# Tuning a helical minibinder against a bacterial DUF255 protein

The target, a bacterial DUF255 domain-containing protein: MKYIVLTLLLISSLWSVELGWSDDYEASLKVAQKENKNLYILITSSTCGWCKKFKNTTLQDKEVLKMLNEKYILVHLDRDIDDFPSWMKVKSVPRHYFVTAKGKEIFTFLGYWDSLDFKSFLGDVEEKIKQDIK

The starting minibinder, 92 residues long: QSESEEELNRKARRQAVQRLYEMMIEDVKRESERLRRRSRGRLSERELKARIREIIERTIRAYQARIQLYRVPVDMVRQVLQDEFGVSDDDQ

Here is the predicted structure of the unmutated complex.
Amino acid sequence: MKYIVLTLLLISSLWSVELGWSDDYEASLKVAQKENKNLYILITSSTCGWCKKFKNTTLQDKEVLKMLNEKYILVHLDRDIDDFPSWMKVKSVPRHYFVTAKGKEIFTFLGYWDSLDFKSFLGDVEEKIKQDIK
Amino acid sequence: QSESEEELNRKARRQAVQRLYEMMIEDVKRESERLRRRSRGRLSERELKARIREIIERTIRAYQARIQLYRVPVDMVRQVLQDEFGVSDDDQ
Repeated sequence: MKYIVLTLLLISSLWSVELGWSDDYEASLKVAQKENKNLYILITSSTCGWCKKFKNTTLQDKEVLKMLNEKYILVHLDRDIDDFPSWMKVKSVPRHYFVTAKGKEIFTFLGYWDSLDFKSFLGDVEEKIKQDIK
Repeated sequence: QSESEEELNRKARRQAVQRLYEMMIEDVKRESERLRRRSRGRLSERELKARIREIIERTIRAYQARIQLYRVPVDMVRQVLQDEFGVSDDDQ
């Protein structure tokens, strides 16, 4: 009985432990506008084993979290529960979106990636942002 | 110097894997649309899903060399395709 309660608390806290993670896309756009930041949006499902691996490995890397928190408003959306714009209508998860504060797509990629590859993707996103400003 | 080359190689692999997903999704989409046109509504939803799963497995076999070259777990590729087309085994 107490192990069941602990398990449920751990599951429910997985995303709430991530400081700065929002589950509200529209509210996050307003925060992004106020803070003059872009958004990182992670889309998952509750039955996605590869999403759990990403959460439990890549998102536990302190350097990854530092890079994300410095530049982005962090949003986690459940594919099957949460509201998001129809252009982000994805079925394959985990799906990663980088979006401007006005809701325009910057960059997207699909799948589980370890810390080294994910940090490299963040570099790709920064390069894309620089190209779009110039 | 060698660290910079490793980063470029990882970038190239990441891009290749994203393109691989895109190509496989497009191939399965094309074959699934062809199947739907030929069937003209005569197949049940269950029968359509089974046929689309077969298309997915044939597509994985067709891309097997690239999947291995890019070191992508086959079960991750299968799950991506099954999710994309709504035929995941979890729906069984």

The site combines a target helix bearing Asp117, Ser120, Phe121 and Asp124, a strand bearing Phe109 and Leu110, the loops around Ser92 and Trp113, and Trp50 on another helix. The binder's helix 1 lies along the first helix, the strand and Trp113, while its helix 3 runs from Trp50 to Ser92.

All structures and binding effects here are computed, and none has been tested experimentally. Each variant is built on and compared with the template, the best design up to that point.

## Helix 1 and the start of helix 3

The binder with R13W is predicted to be a weaker hit than the template. Arg13, on helix 1, forms a salt bridge with the target's Asp117. Tryptophan lies against Asp117 and Trp113 instead, and that added surface apparently does not pay for the lost charge pair.

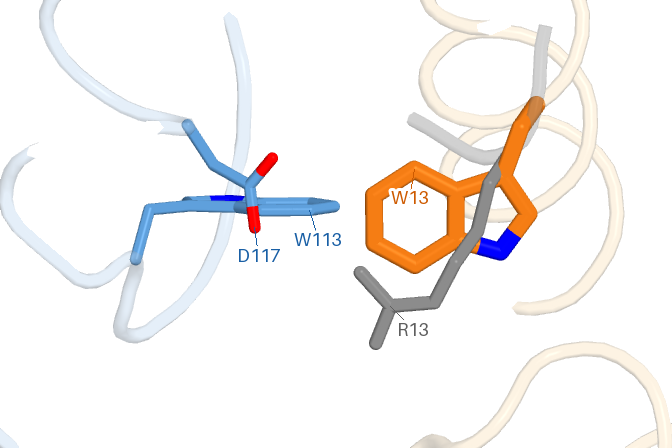
R13W beside the target's Trp113 and Asp117, with the old side chain in gray, the new one in orange and target residues in blue. Only one of the repeated predictions is pictured each time, with dashes for its possible hydrogen bonds; the text follows the consensus of the predictions, so the two can differ.

Against the template, M76Q likely wins on binding. Met76, on helix 3, rests against the target's Trp50 and Tyr112. Glutamine keeps both contacts and adds a hydrogen bond to the Tyr112 backbone. An amide on a side chain of similar length can satisfy an exposed backbone group, which may contribute here. This variant becomes the template.

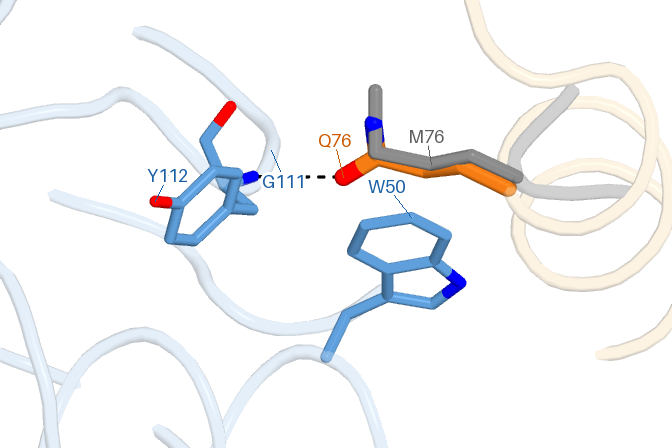
M76Q with the target's Trp50, Gly111 and Tyr112.

The Q18N variant is modelled as a much weaker binder than the template. Gln18, on helix 1, lies against the target's Phe109 and Phe121 and hydrogen-bonds to the Leu110 backbone. Asparagine, one methylene shorter, keeps only Phe121, suggesting that the amide needs its full reach. The binder's Val80 also loses hold of Ser92 and Leu110, though its Arg10 gains a salt bridge with Asp117.

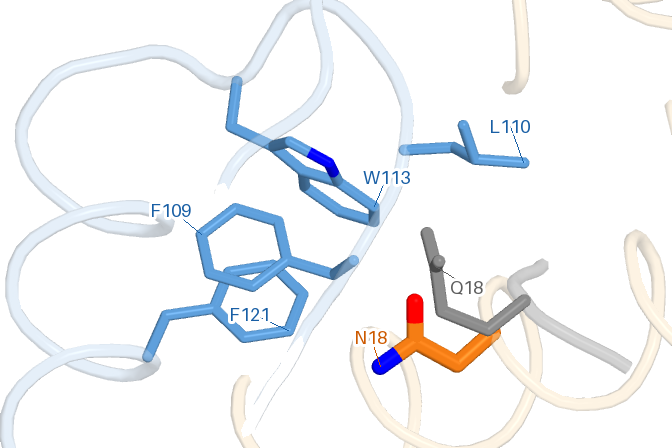
Q18N with the target's Phe109, Leu110, Trp113 and Phe121.

The R13K variant loses heavily on predicted affinity. Lysine keeps the positive charge but forms neither the Asp117 salt bridge nor any other lasting contact. Elsewhere, the binder's Lys11 settles against Asp124 and its Asp83 leaves Ser92. Arginine's longer reach and broad guanidinium group seem to matter beyond charge alone.

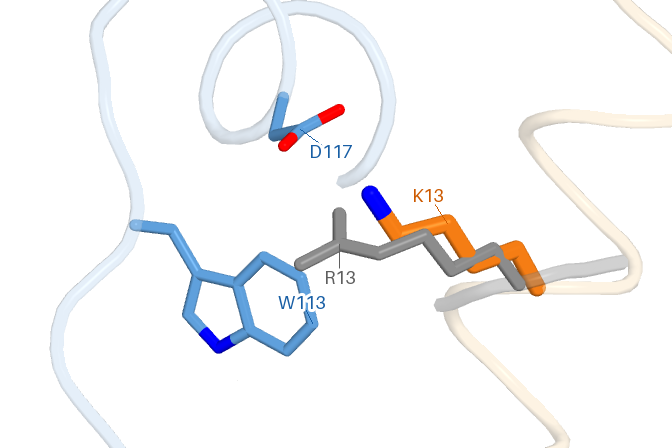
R13K with the target's Trp113 and Asp117.

With Q18Y, predicted binding deteriorates sharply. An aromatic ring might seem a natural partner for the target's two phenylalanines, yet tyrosine holds none of glutamine's contacts. The binder's Tyr21 also loses Leu110, while its Glu7 picks up Ser120. The ring probably cannot fit where a slender amide reaches the strand.

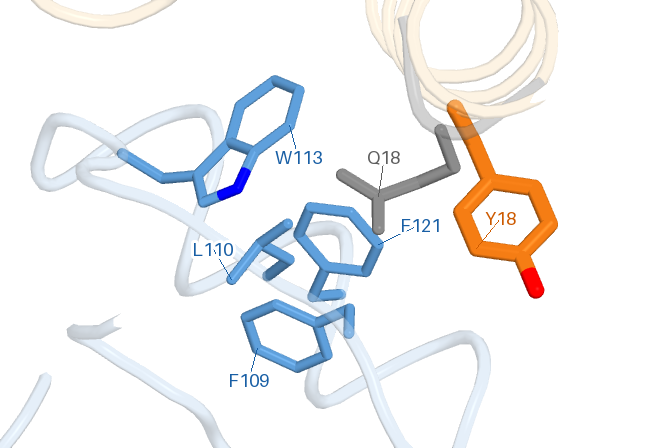
Q18Y with the target's Phe109, Leu110, Trp113 and Phe121.

The binder with R10Y + R14K + V17A + E84R is a far weaker predicted hit. On helix 1, Tyr10 still touches the target's Leu116 and Ala17 still touches Trp113. Lys14 keeps Phe121, the Asp124 salt bridge and a hydrogen bond to Ser120, but gives up arginine's contacts with Trp113, Asp117 and the Ser120 backbone.

On helix 3, Arg84 only grazes Lys91 and Ser92, losing glutamate's hydrogen bond to the serine, and neighbouring Asp83 loses Ser92 and a salt bridge with the target's Arg79. Both helices shed contacts, so this variant cannot apportion the blame.

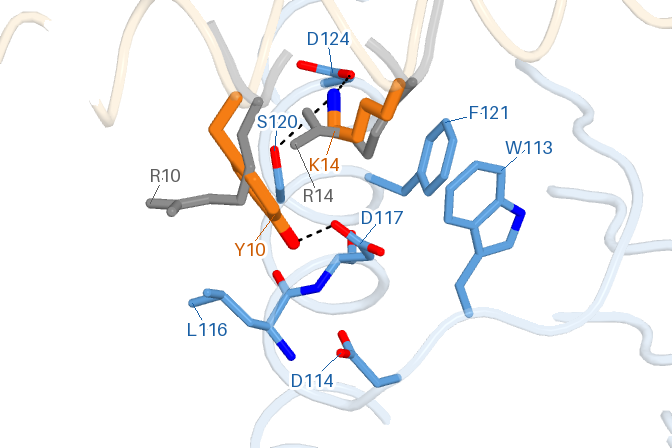
R14K and R10Y with target residues including Trp113, Leu116, Asp117, Ser120, Phe121 and Asp124.

## Helix 2 and the length of helix 3

Against the template, L69R likely wins on binding. Position 69 is on helix 2, and neither leucine nor arginine makes a persistent contact with the target, so the contacts do not explain the gain. Arg69 joins Gln76 in the template.

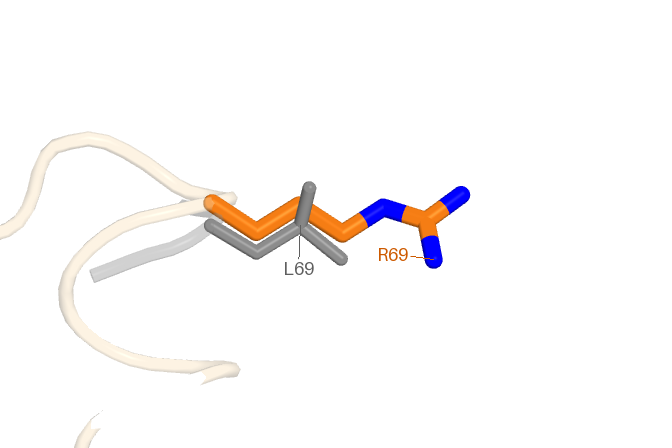
L69R, with no target residue close enough to be drawn.

The R13N + P73W + D75F + D83W variant is expected to be a far weaker binder. It removes two salt bridges, from Arg13 to the target's Asp117 and from Asp83 to its Arg79. It also puts large aromatics in place of Pro73, in the loop before helix 3, and Asp75, both of which touch Trp50. The model cannot place this binder reliably, so neither new contacts nor a single culprit can be identified.

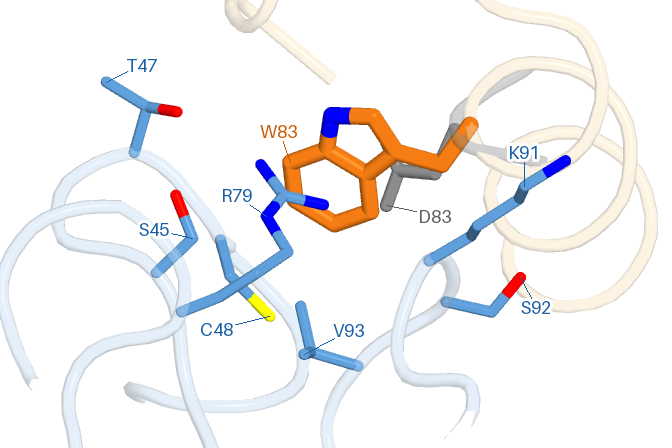
D83W with target residues including Arg79, Lys91, Ser92 and Val93.

The E84R variant loses badly on computed affinity. Glu84 lies against the target's Lys91 and hydrogen-bonds to Ser92. Arginine gives up that bond and brings a positive charge close to the lysine, so repulsion is a likely contributor. This substitution alone is thus enough for a large predicted loss, without its earlier helix 1 companions.

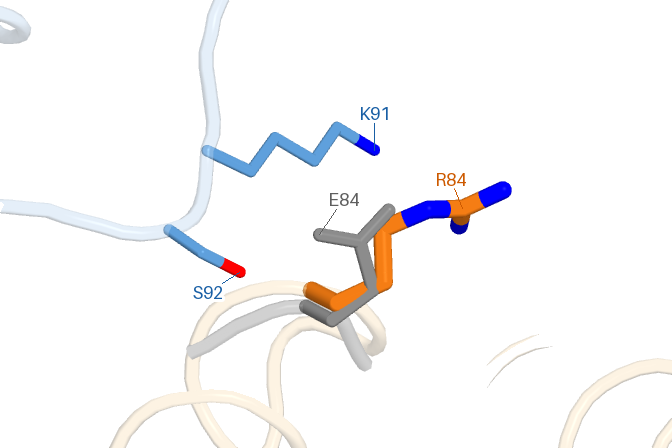
E84R with the target's Lys91 and Ser92.

With D75E, predicted binding stays about the same. Asp75, early in helix 3, leans on the target's Trp50, whereas the longer glutamate only brushes it. That contact seems to contribute little, and the template keeps aspartate.

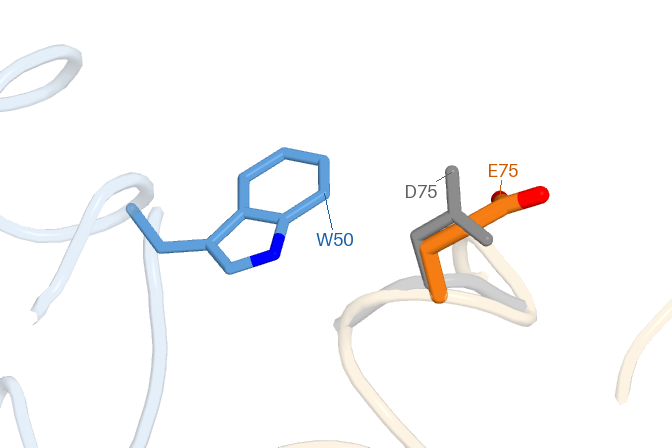
D75E with the target's Trp50.

The binder with E84D is a weaker predicted hit than the template. Aspartate retains the charge, the contact with the target's Lys91 and the hydrogen bond to Ser92. The binder's Gln79 even gains contact with Trp50 and a hydrogen bond to the Val93 backbone. These contacts do not account for the loss, although aspartate's shorter reach and lower helix propensity could.

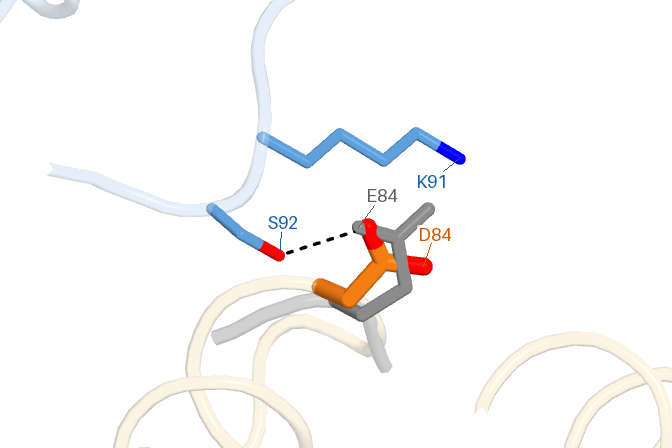
E84D with the target's Lys91 and Ser92.

Against the template, K11D + R13E + Q76R + V80E likely loses on binding by a wide margin. No dependable binding arrangement emerges, so any explanation rests on the old contacts. Acids replace Lys11, which grazes the target's Asp124, and Arg13, which pairs with Asp117, inviting repulsion at both. Arginine replaces the amide bonded to Tyr112, and glutamate puts a charge where valine meets the nonpolar Leu110. Their separate effects are unknown.

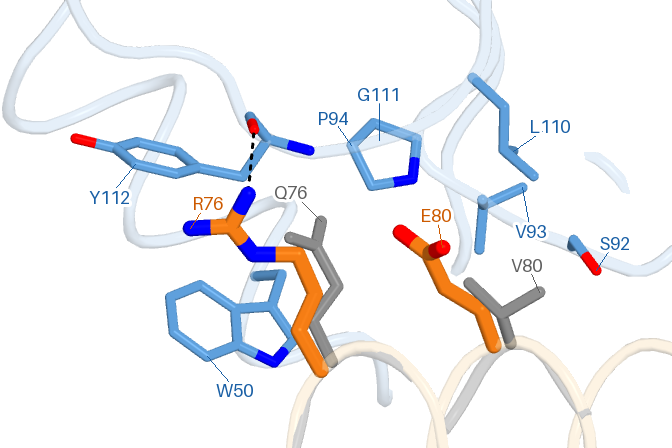
Q76R and V80E with target residues including Trp50, Ser92, Leu110 and Tyr112.

The D83N variant is predicted to be a much weaker binder. Asparagine has nearly the shape of aspartate but no charge, and the salt bridge with the target's Arg79 gives way to glancing contacts with Arg79, Lys91, Ser92 and Val93. The binder's Gln79 again picks up Trp50 and the Val93 backbone, without rescuing the result. So small a change in shape points to the charge as what matters.

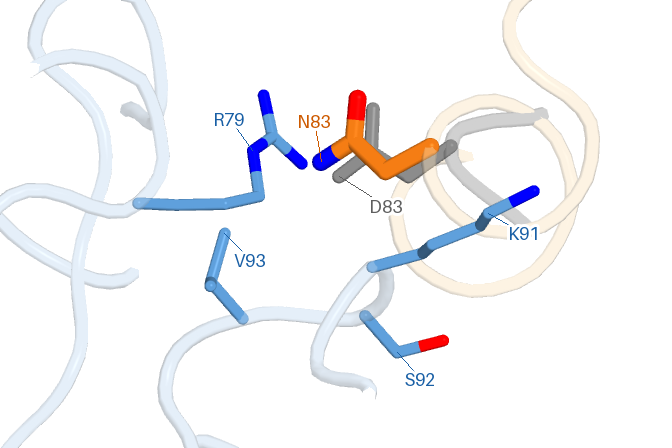
D83N with the target's Arg79, Lys91, Ser92 and Val93.

## Around the target's Leu110 and Tyr112

The I25M variant wins on predicted affinity. Ile25, on helix 1, has no regular partner on the target, while the longer, unbranched methionine just reaches Ser92 and Leu110. The binder's Gln79 also gains its hydrogen bond to the Val93 backbone. Methionine may fill a little space at the interface, a likelier explanation than that bond alone, which also appears in two losing variants. Met25 is carried forward.

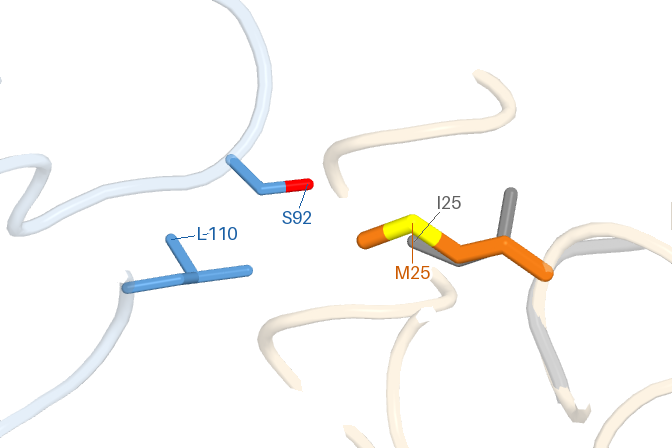
I25M with the target's Ser92 and Leu110.

With E33D + S39V + V80L + G86D, predicted binding improves. Positions 33 and 39 on helix 1 and position 86 in a loop make no sustained target contact before or after. Leu80 keeps valine's contact with the target's Leu110 and its main-chain hydrogen bond to Ser92, and now also nestles against that serine. The binder's Gln18 picks up contact with Phe121 as well. A snugger fit at 80 is plausible, but no variant isolates it, and all four substitutions enter the template together.

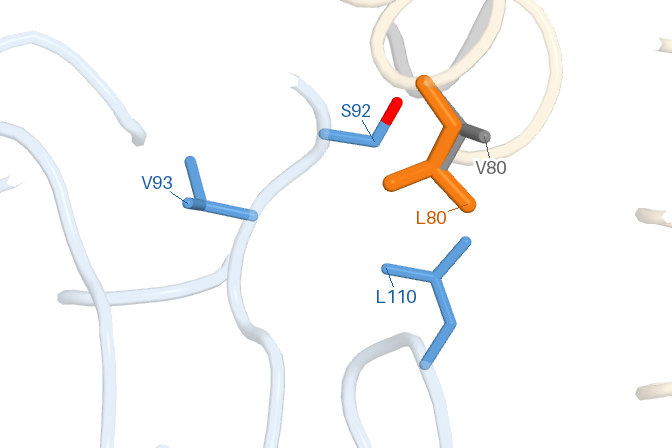
V80L with the target's Ser92, Val93 and Leu110.

The binder with Q76M is predicted to be a comparable hit to the template. Restoring methionine keeps the target's Trp50 and Tyr112 in contact but loses Gly111 and the backbone hydrogen bond, while the binder's Asp75 gains contact with Trp50. Glutamine's earlier advantage therefore seems to depend on the rest of the design, and its hydrogen bond looks dispensable here. The template retains Gln76.

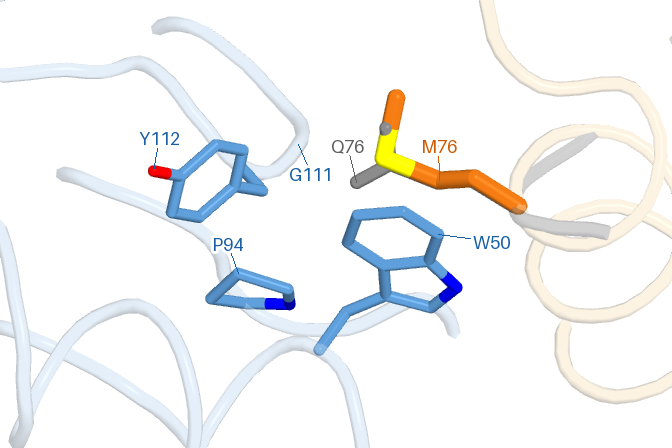
Q76M with the target's Trp50, Pro94, Gly111 and Tyr112.

Against the template, Q76F likely suffers a large loss in binding. Phenylalanine touches the target's Trp50 and Gly111 but loses Tyr112 altogether. Since methionine does well without the hydrogen bond, the more probable problem is shape: a rigid ring may not follow the surface that both flexible side chains do.

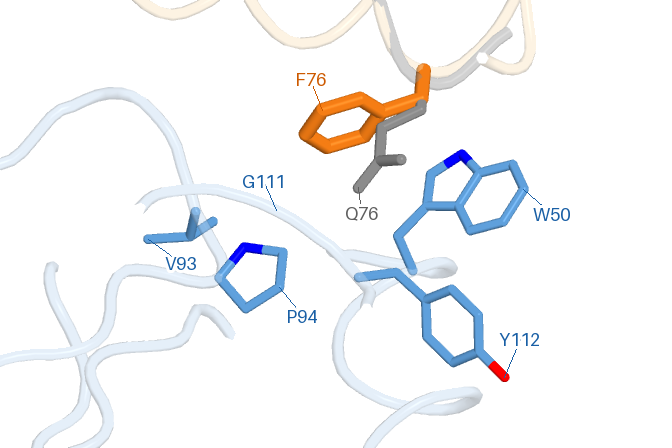
Q76F with the target's Trp50, Val93, Pro94, Gly111 and Tyr112.

The Q18N variant, built on the current template, is again a weaker binder in the model, though by less than before. Asparagine only skims the target's Thr108, Phe109, Leu110 and Phe121, and the hydrogen bond to the strand is gone. The binder's Arg14 loses contact with Asp117, while its Asp75 gains Trp50. The shorter amide appears to fall short in both backgrounds, so Gln18 stays.

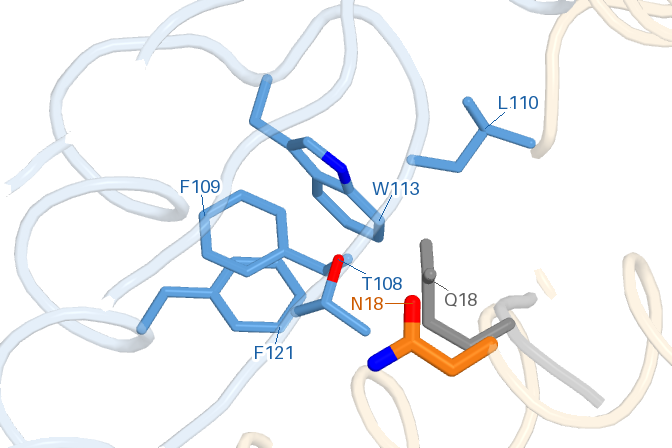
Q18N with the target's Thr108, Phe109, Leu110, Trp113 and Phe121.

## The assembled interface

The best design overall carries I25M + E33D + S39V + L69R + M76Q + V80L + G86D. It is predicted to bind far better than the starting design, and its interface is modelled with confidence.

Its sequence: QSESEEELNRKARRQAVQRLYEMMMEDVKRESDRLRRRVRGRLSERELKARIREIIERTIRAYQARIQRYRVPVDQVRQLLQDEFDVSDDDQ

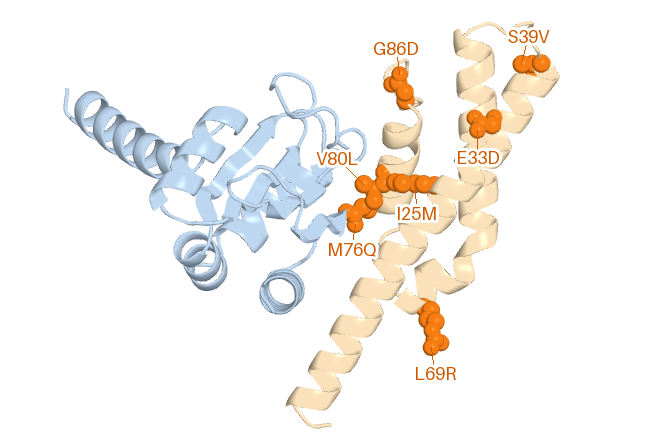
The whole final complex, with the target in pale blue, the binder in pale orange and the side chains that differ from the start as orange spheres.

## What this target wants

On the binder's helix 1, the predictions favor arginine at 13 to pair with the target's Asp117, and glutamine at 18 to reach the Leu110 backbone beside Phe109 and Phe121. Arg14 has the broadest network, spanning Trp113, Asp117, Ser120, Phe121 and Asp124, though it is never changed alone. The binder's Arg10, Val17 and Tyr21 cover Leu116, Trp113 and Leu110 respectively, and methionine is preferred to isoleucine at 25.

On helix 3, they favor a slim, flexible glutamine or methionine at 76, against the target's Trp50 and Tyr112. Position 80 holds an aliphatic side chain beside Leu110, with leucine supported only as part of a group. The target's basic patch calls for acids: aspartate at 83 for Arg79, and glutamate at 84 for Ser92, next to Lys91.

The predictions argue against aromatic rings at binder positions 13, 18 and 76, against neutralizing 83, and against a positive charge at 84. Even conservative swaps deserve caution, since lysine at 13, asparagine at 18 and aspartate at 84 each keep the general chemistry yet lower predicted binding.